Reading a nanobody interface with PaREP6

The starting design was a nanobody (VHH) of 122 residues, directed against PaREP6 from the TACK group. Every structure and binding outcome here came from computation, and none was measured.

Target sequence: MEKWKKLEEEAREIRRSEADWNFIESQPPKIRAALKFYVETGDLYVASRIADMSIEEFNDLRKRAGIPNVC

Starting binder sequence: QVQLVESGGGSVQAGGSLRLSCAASGSTLSIYNMGWYRQAPGKQRELVAAILTSGSTYYADFVKGRFTISRDNAKNTVYLQMNSLKPEDTAVYYCKATRKDPYTGYPTENYWGQGTQVTVSS

Structure prediction before any mutation:
């Protein structure tokens, strides 16, 4: 297994582990989907598009959801 | 249930070092992803460092190599070695234990300590 694939898997585990799931599950469906997508991928840009937000707005939402900025 | 008790906080001058400890009781830490968080007055609590059950570690960008998280499963304790401390590091530091579902990978249990104060004078 290549080193970067393992790093991606570890980053995903950290995002999953440290996220505030009560907050995420309480969100409207589109916002919840965007946050779950970010937890799984770490892709801030695409998650912002799913949420119909600017990158800056989505980054604030990510912080409120407790999701660490690790990719 | 799991109880977490932080210790090792205190006051230091800028550039100094502190070692925080988080001792657990009620369950073995070996099955938990562990994290250190901090909260300064008027700010949201933020993740500082995490260590997975695998031993893999994460550090927030503001840490910039100054802190090291480690765990000692035999002592049921997690540490945060904090070097080159800055006034901006002043906060209450909290320990968190998170258990994941081994099938889904999503968390099922969270426990928080009550915190230890770190104060860094300029």
């Amino acid at each position: 297994m290549e080193k970067w694939k393992k790093l991606e898997e570890e980053a995903r585990e950290i995002r999953r582990s440290e996220a505030d799931w009560n907050f995420i599950e309480s969100q409207p469906p589109k916002i919840r989907a965007a946050l779950k997508f970010y937890v799984e991928t770490g892709d801030l840009y695409v998650a912002s598009r799913i949420a119909d937000m600017s990158i800056e707005e989505f980054n604030d939402l990510r912080k409120r959801a407790g999701i660490p900025n690790v990719c | 249930q799991v109880q977490l008790v932080e210790s090792g906080g205190g006051s230091v001058q800028a550039g100094g070092s502190l070692r925080l400890s988080c001792a657990a009781s009620g369950s073995t830490l070996s099955i938990y992803n562990m994290g250190w968080y901090r909260q300064a007055p008027g700010k949201q609590r933020e993740l500082v460092a995490a260590i997975l059950t695998s031993g893999s570690t994460y550090y927030a960008d503001f840490v910039k190599g100054r802190f090291t998280i480690s765990r000692d499963n035999a002592k049921n304790t997690v540490y945060l070695q904090m070097n080159s401390l800055k006034p901006e590091d002043t906060a209450v530091y909290y320990c968190k234990a998170t258990r994941k579902d081994p099938y889904t990978g999503y968390p099922t249990e969270n426990y928080w300590g009550q915190g230890t104060q770190v104060t860094v004078s300029s």

Numbering runs sequentially along each chain, without an antibody scheme, and residues belong to the binder unless marked as the target's. The nanobody sat against a helical, glutamate-rich surface. CDR1 reached target E13, while CDR2 covered target E10, E13 and I14 and the loop residues P68 and V70. CDR3 met target E13, R16, S17, E18, W21 and E40, and framework residues Y37 and L47 joined in at target E18. Each round mutated the best design so far, and only improvements were carried forward.

1. The mutation Y106Q replaced a CDR3 tyrosine that lay against target R16 and W21 and hydrogen-bonded to target E40. It left a much weaker predicted binder. The complex could no longer be modelled reliably. Glutamine can form hydrogen bonds, but it probably could not replace the broad aromatic face.

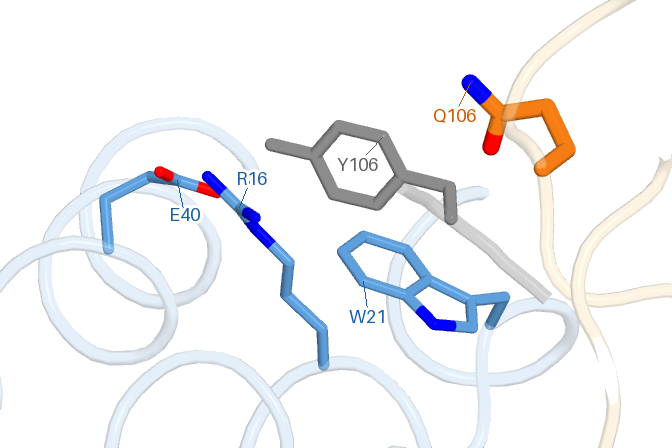
Y106Q beside target R16, W21 and E40, with the old side chain gray, the new one orange and target residues blue, as in all close-ups. Each close-up shows one of several predicted models, with close polar atoms joined by dashes; the text goes by what most predictions agree on, which may be fewer bonds.

2. T98S and Y106F changed two CDR3 residues, the threonine resting on target S17 and the same tyrosine. The model suggested that affinity fell far below its previous level, and the pose became uncertain. Keeping a ring was not enough here, though either the missing tyrosine hydroxyl or the missing threonine methyl could have been responsible.

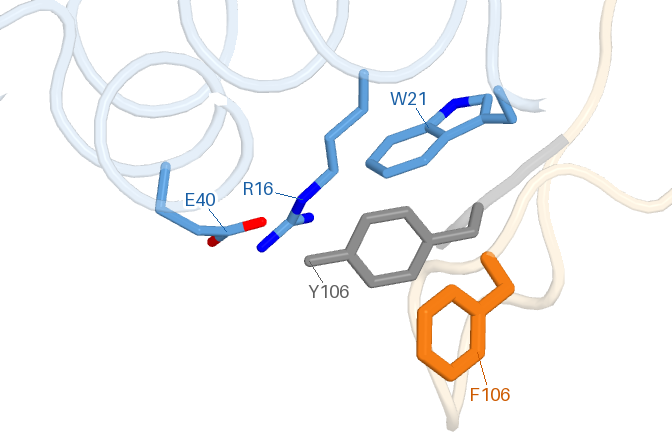
Y106F with target R16, W21 and E40.

3. In CDR2, S56G removed a hydrogen bond to target E10, while Y58E replaced a ring touching target I14, P68 and V70. Against the best design so far, the pair likely lost on binding. No dependable pose emerged. Glutamate plausibly suited that nonpolar patch poorly, but its effect was not isolated.

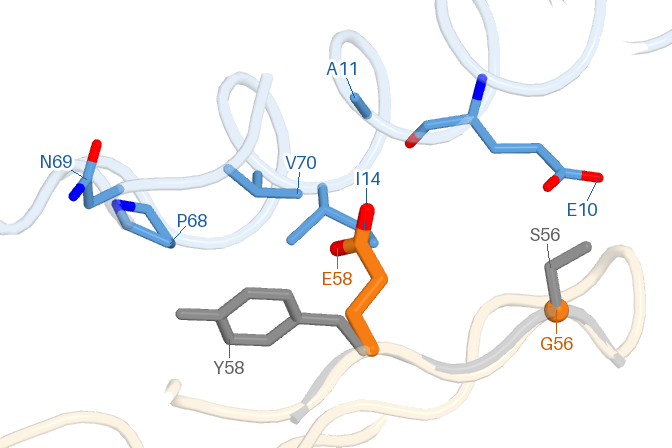
Y58E and S56G, laid onto the earlier pose, with target E10, A11, I14, P68, N69 and V70.

4. Y106H and P107I altered both CDR3 residues lying against target R16 and W21. Incorporating them was predicted to reduce affinity sharply, and the binder's placement became unclear. A smaller ring, a loop freed from proline's constraint, or both may have disturbed the fit.

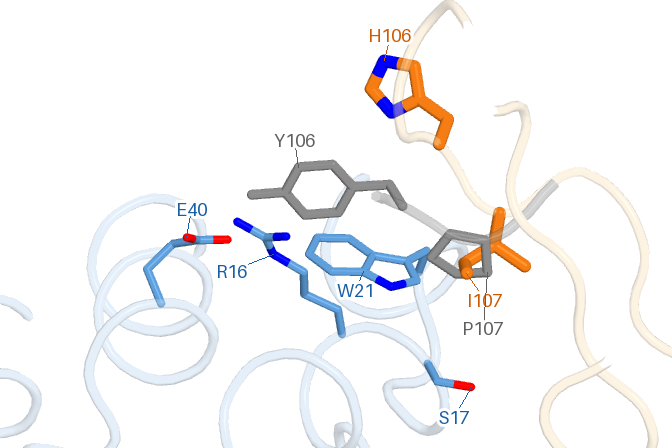
P107I and Y106H, laid onto the earlier pose, with target R16, S17, W21 and E40.

5. N33L replaced the CDR1 asparagine hydrogen-bonded to target E13, and L52Q replaced the CDR2 leucine touching target E10, E13 and I14. Together they left a far weaker binder in the prediction, with no reliable pose. Swapping polar and nonpolar character may have mismatched either site.

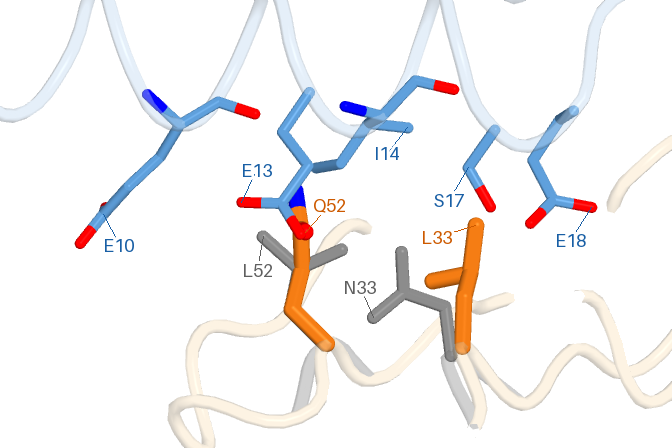
L52Q and N33L, laid onto the earlier pose, with target E10, E13, I14, S17 and E18.

6. R99E reversed the charge of a CDR3 residue that had no consistent contact with the target. The model suggested higher affinity than before, and the mutation was kept. The glutamate made no lasting contact either, so the contacts did not explain the gain. An indirect effect on the loop was one possibility.

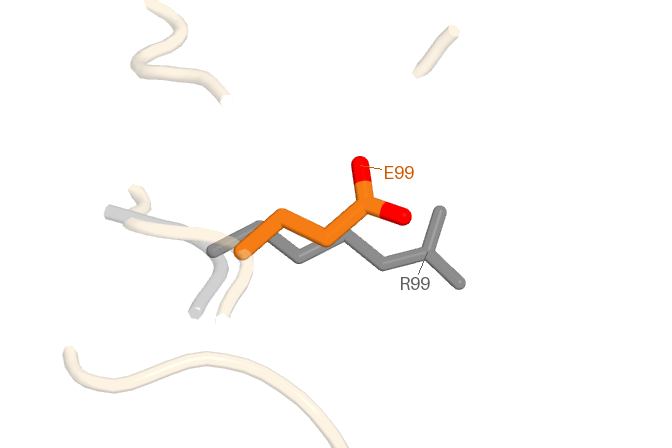
R99E, with no target residue close enough to be drawn.

7. K96H and K100H replaced two CDR3 lysines. K96 formed a salt bridge with target E18 and a hydrogen bond to the target S17 backbone, while K100 paired with target E13. Against the R99E design, the pair likely lost heavily on binding, and no pose was dependable. Histidine, shorter and mostly neutral, probably could not sustain those salt bridges.

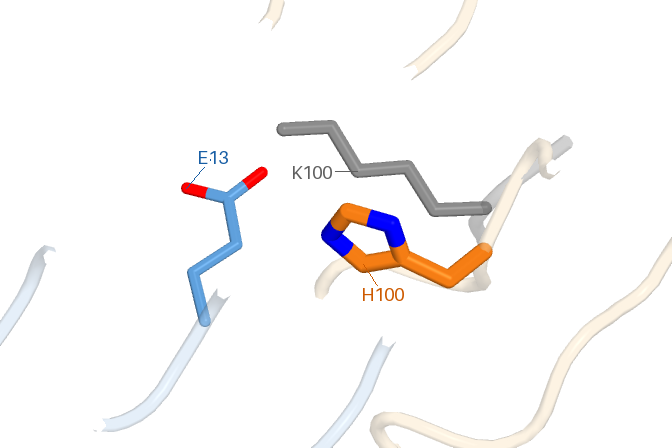
K100H, laid onto the earlier pose, with target E13.

8. A50K lengthened a small CDR2 residue that rested on target E18. Incorporating it was predicted to reduce affinity greatly. The lysine did form a salt bridge with target E18, hydrogen-bond to target S17 and touch target I14, and Y37 gained packing on target E18. However, N33 lost its contacts with target S17, and L47 left target P68. The added bulk apparently displaced its neighbours, so a new salt bridge need not mean a better interface.

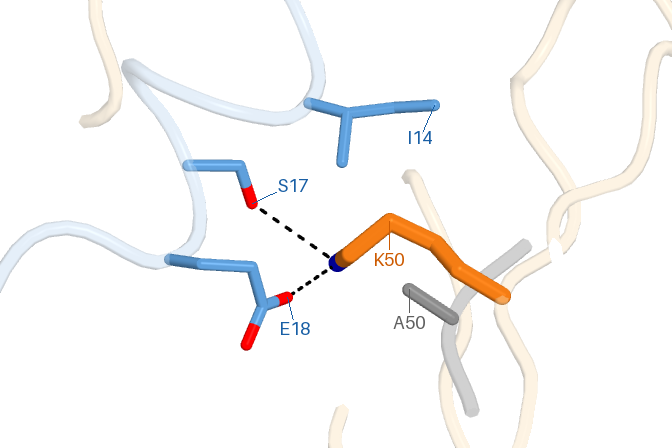
A50K with target I14, S17 and E18.

9. L52Y enlarged the leucine lying on target E13 and I14, and T98R enlarged a threonine that now only grazed target S17 and E18. The pair left a much weaker predicted binder that could not be placed with confidence. Crowding at either site was a plausible cause.

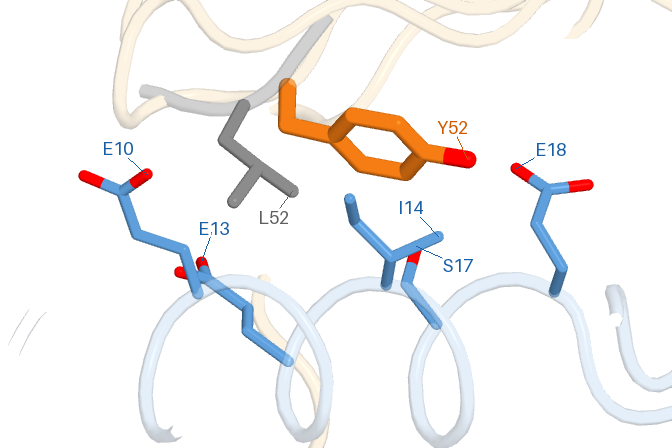
L52Y with target E10, E13, I14, S17 and E18.

10. L52I reshaped that leucine, and S54T added a methyl group to a CDR2 serine that just brushed target E10. The model suggested that affinity rose, and both mutations were carried forward. I52 touched target E10 as well as E13 and I14, and T54 hydrogen-bonded to target E10. These modest, branched side chains may have fitted the helix more closely, though neither could be credited alone.

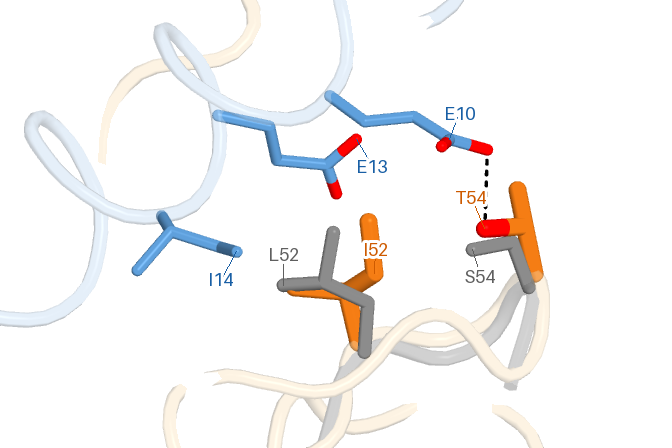
L52I and S54T with target E10, E13 and I14.

11. S56R replaced the serine that touched and hydrogen-bonded to target E10. Against the best design so far, it likely won on binding by a wide margin, and it was kept. The arginine lay across target E10, A11 and I14 and hydrogen-bonded to the target L7 backbone, while T54 gained packing on target E10. Its long reach and polar tip probably helped, and its charge may have suited the acidic surroundings.

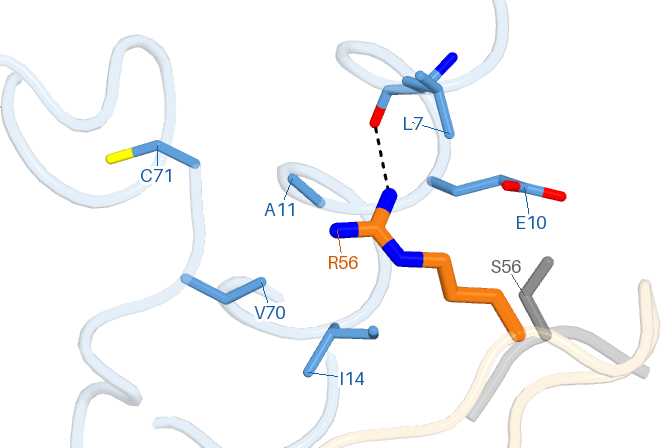
S56R with target L7, E10, A11, I14, V70 and C71.

12. T53L changed a CDR2 residue in slight contact with target E13, and K96T removed the lysine bonded to target S17 and E18. Incorporating both was predicted to reduce affinity steeply, and the pose became unreliable. Losing the salt bridge was a reasonable suspect, as in round 7, but K96 was again not changed alone.

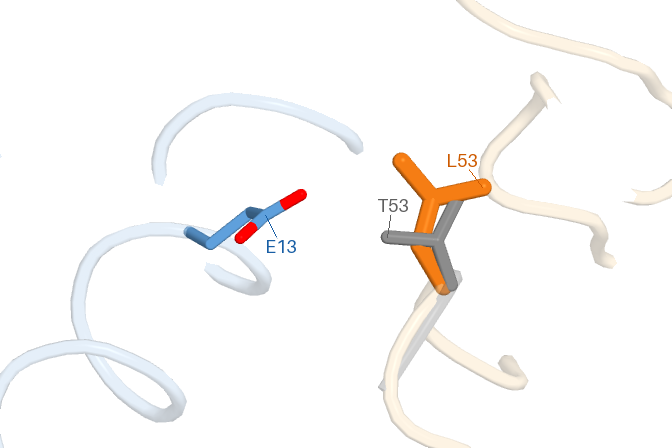
T53L, laid onto the earlier pose, with target E13.

13. P107G removed the proline ring that rested on target R16 and W21. It left a far weaker binder by prediction, with no settled pose. Glycine offers no side chain for packing and probably loosened the loop carrying Y106.

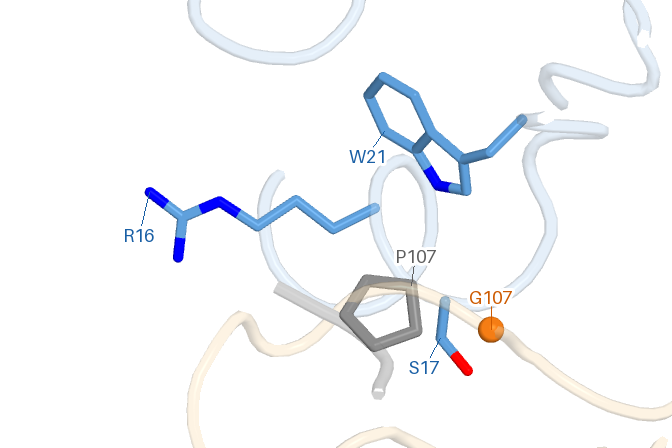
P107G with target R16, S17 and W21.

14. R56G removed the arginine that spanned target E10, A11 and I14 and reached the target L7 backbone. The model suggested lower affinity than before. Glycine scarcely met target E10, and T54 lost its packing there, consistent with arginine supporting this edge of the interface.

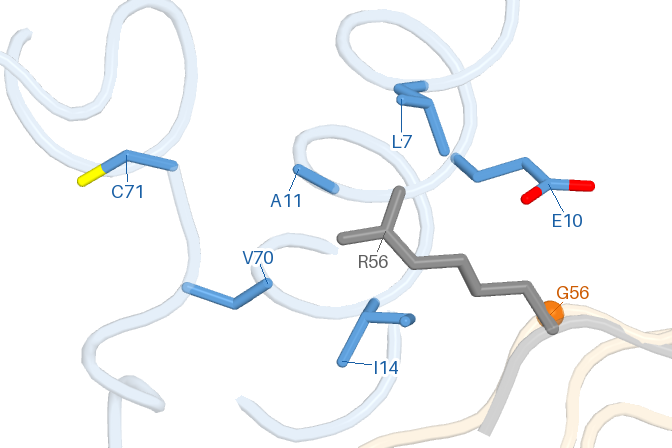
R56G with target L7, E10, A11, I14, V70 and C71.

15. Y58L replaced the tyrosine that covered target I14, P68 and V70 and now also hydrogen-bonded to target N69. Against the best design so far, it likely lost on binding. Leucine kept the nonpolar contacts but not the hydrogen bond, suggesting that the hydroxyl, and perhaps the ring's breadth, mattered.

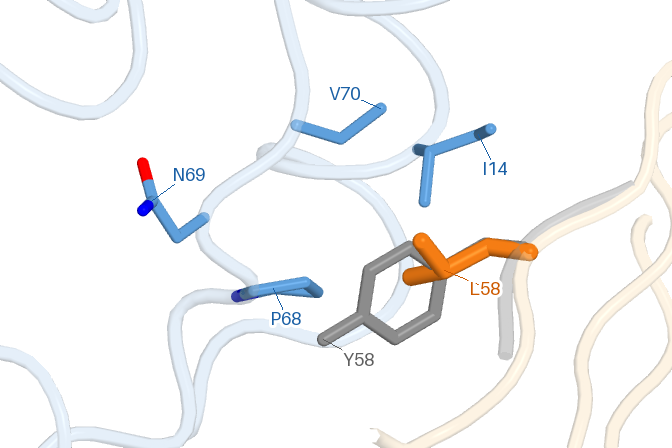
Y58L with target I14, P68, N69 and V70.

16. N33D put a negative charge on the residue that hydrogen-bonded to target E13 and touched target E13 and S17. Incorporating it was predicted to reduce affinity drastically, and no trustworthy pose remained. Aspartate has nearly the same shape as asparagine, so the likely causes were the lost hydrogen-bond donor and repulsion from the glutamate.

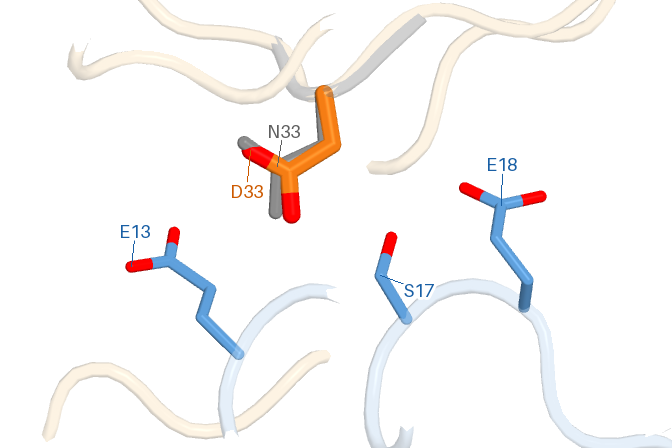
N33D, laid onto the earlier pose, with target E13, S17 and E18.

17. R56M put a long, uncharged side chain in place of the arginine that lay along the helix and bonded to target L7. It left a much weaker predicted binder. Methionine still covered target E10, A11 and I14, but the backbone hydrogen bond disappeared, as did T54's packing on target E10. Arginine's charged, hydrogen-bonding tip therefore seemed important. The contacts did not explain why methionine fared worse than glycine.

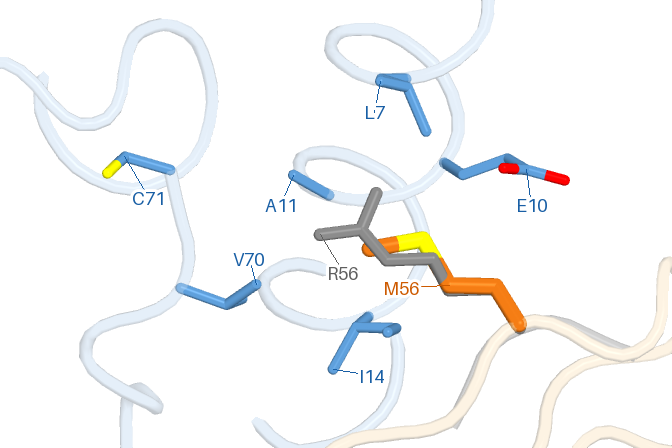
R56M with target L7, E10, A11, I14, V70 and C71.

18. P107F placed an aromatic ring where proline met target R16 and W21. The model suggested far lower affinity and gave no convincing pose. Since both smaller and larger replacements fared badly, proline's compact shape and backbone constraint probably mattered.

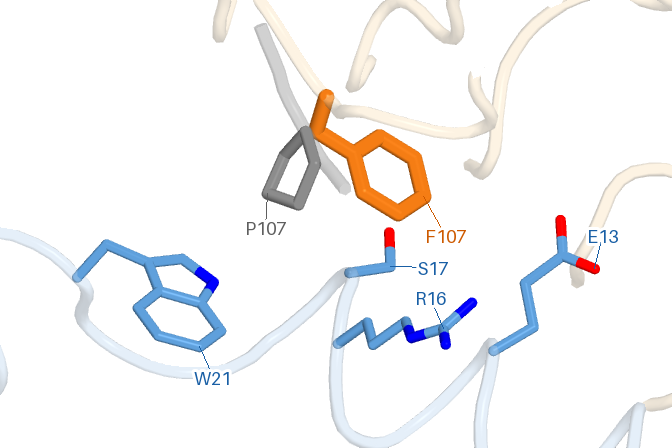
P107F, laid onto the earlier pose, with target E13, R16, S17 and W21.

19. T54H replaced the threonine that touched and hydrogen-bonded to target E10. Against the best design so far, it likely lost on binding by a large margin. Histidine only skimmed target K6, E10 and E13, and its ring apparently could not reproduce the short hydroxyl's bond.

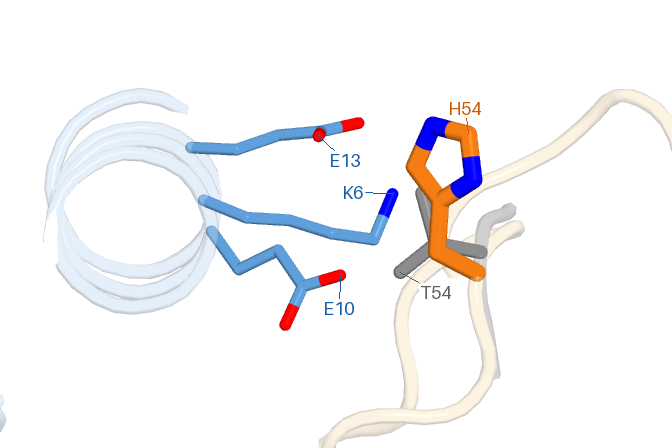
T54H with target K6, E10 and E13.

The best design overall came from round 11 and carried L52I, S54T, S56R and R99E. Its interface was modelled with confidence, and it was predicted to bind far better than the starting design.

Final binder sequence: QVQLVESGGGSVQAGGSLRLSCAASGSTLSIYNMGWYRQAPGKQRELVAAIITTGRTYYADFVKGRFTISRDNAKNTVYLQMNSLKPEDTAVYYCKATEKDPYTGYPTENYWGQGTQVTVSS

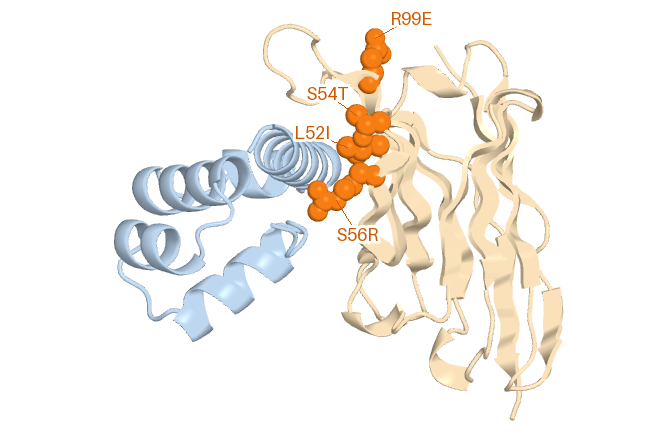
The whole final complex, with the target pale blue, the binder pale orange and the side chains that differ from the start as orange spheres.

For this target, the predictions favored hydrogen-bond donors and well-placed positive charges facing the glutamates: T54 at target E10, N33 and K100 at target E13, and Y37 and K96 at target E18. The lysines were changed only in paired mutations, and Y37 was never varied. Along the same helix, the predictions favored a branched nonpolar residue at 52, a small one at 50, and arginine at 56 reaching the target L7 backbone. Tyrosines offered both packing and a hydrogen bond, Y58 at target I14 and the P68 to V70 loop, and Y106 at target R16, W21 and E40, with P107 beside it. Glutamate was preferred to arginine at 99, for reasons the contacts left open. The changes to avoid, by these predictions, were an acid at 33, bulk at 50 or 54, loss of the proline, and replacements that kept packing but gave up a hydrogen bond.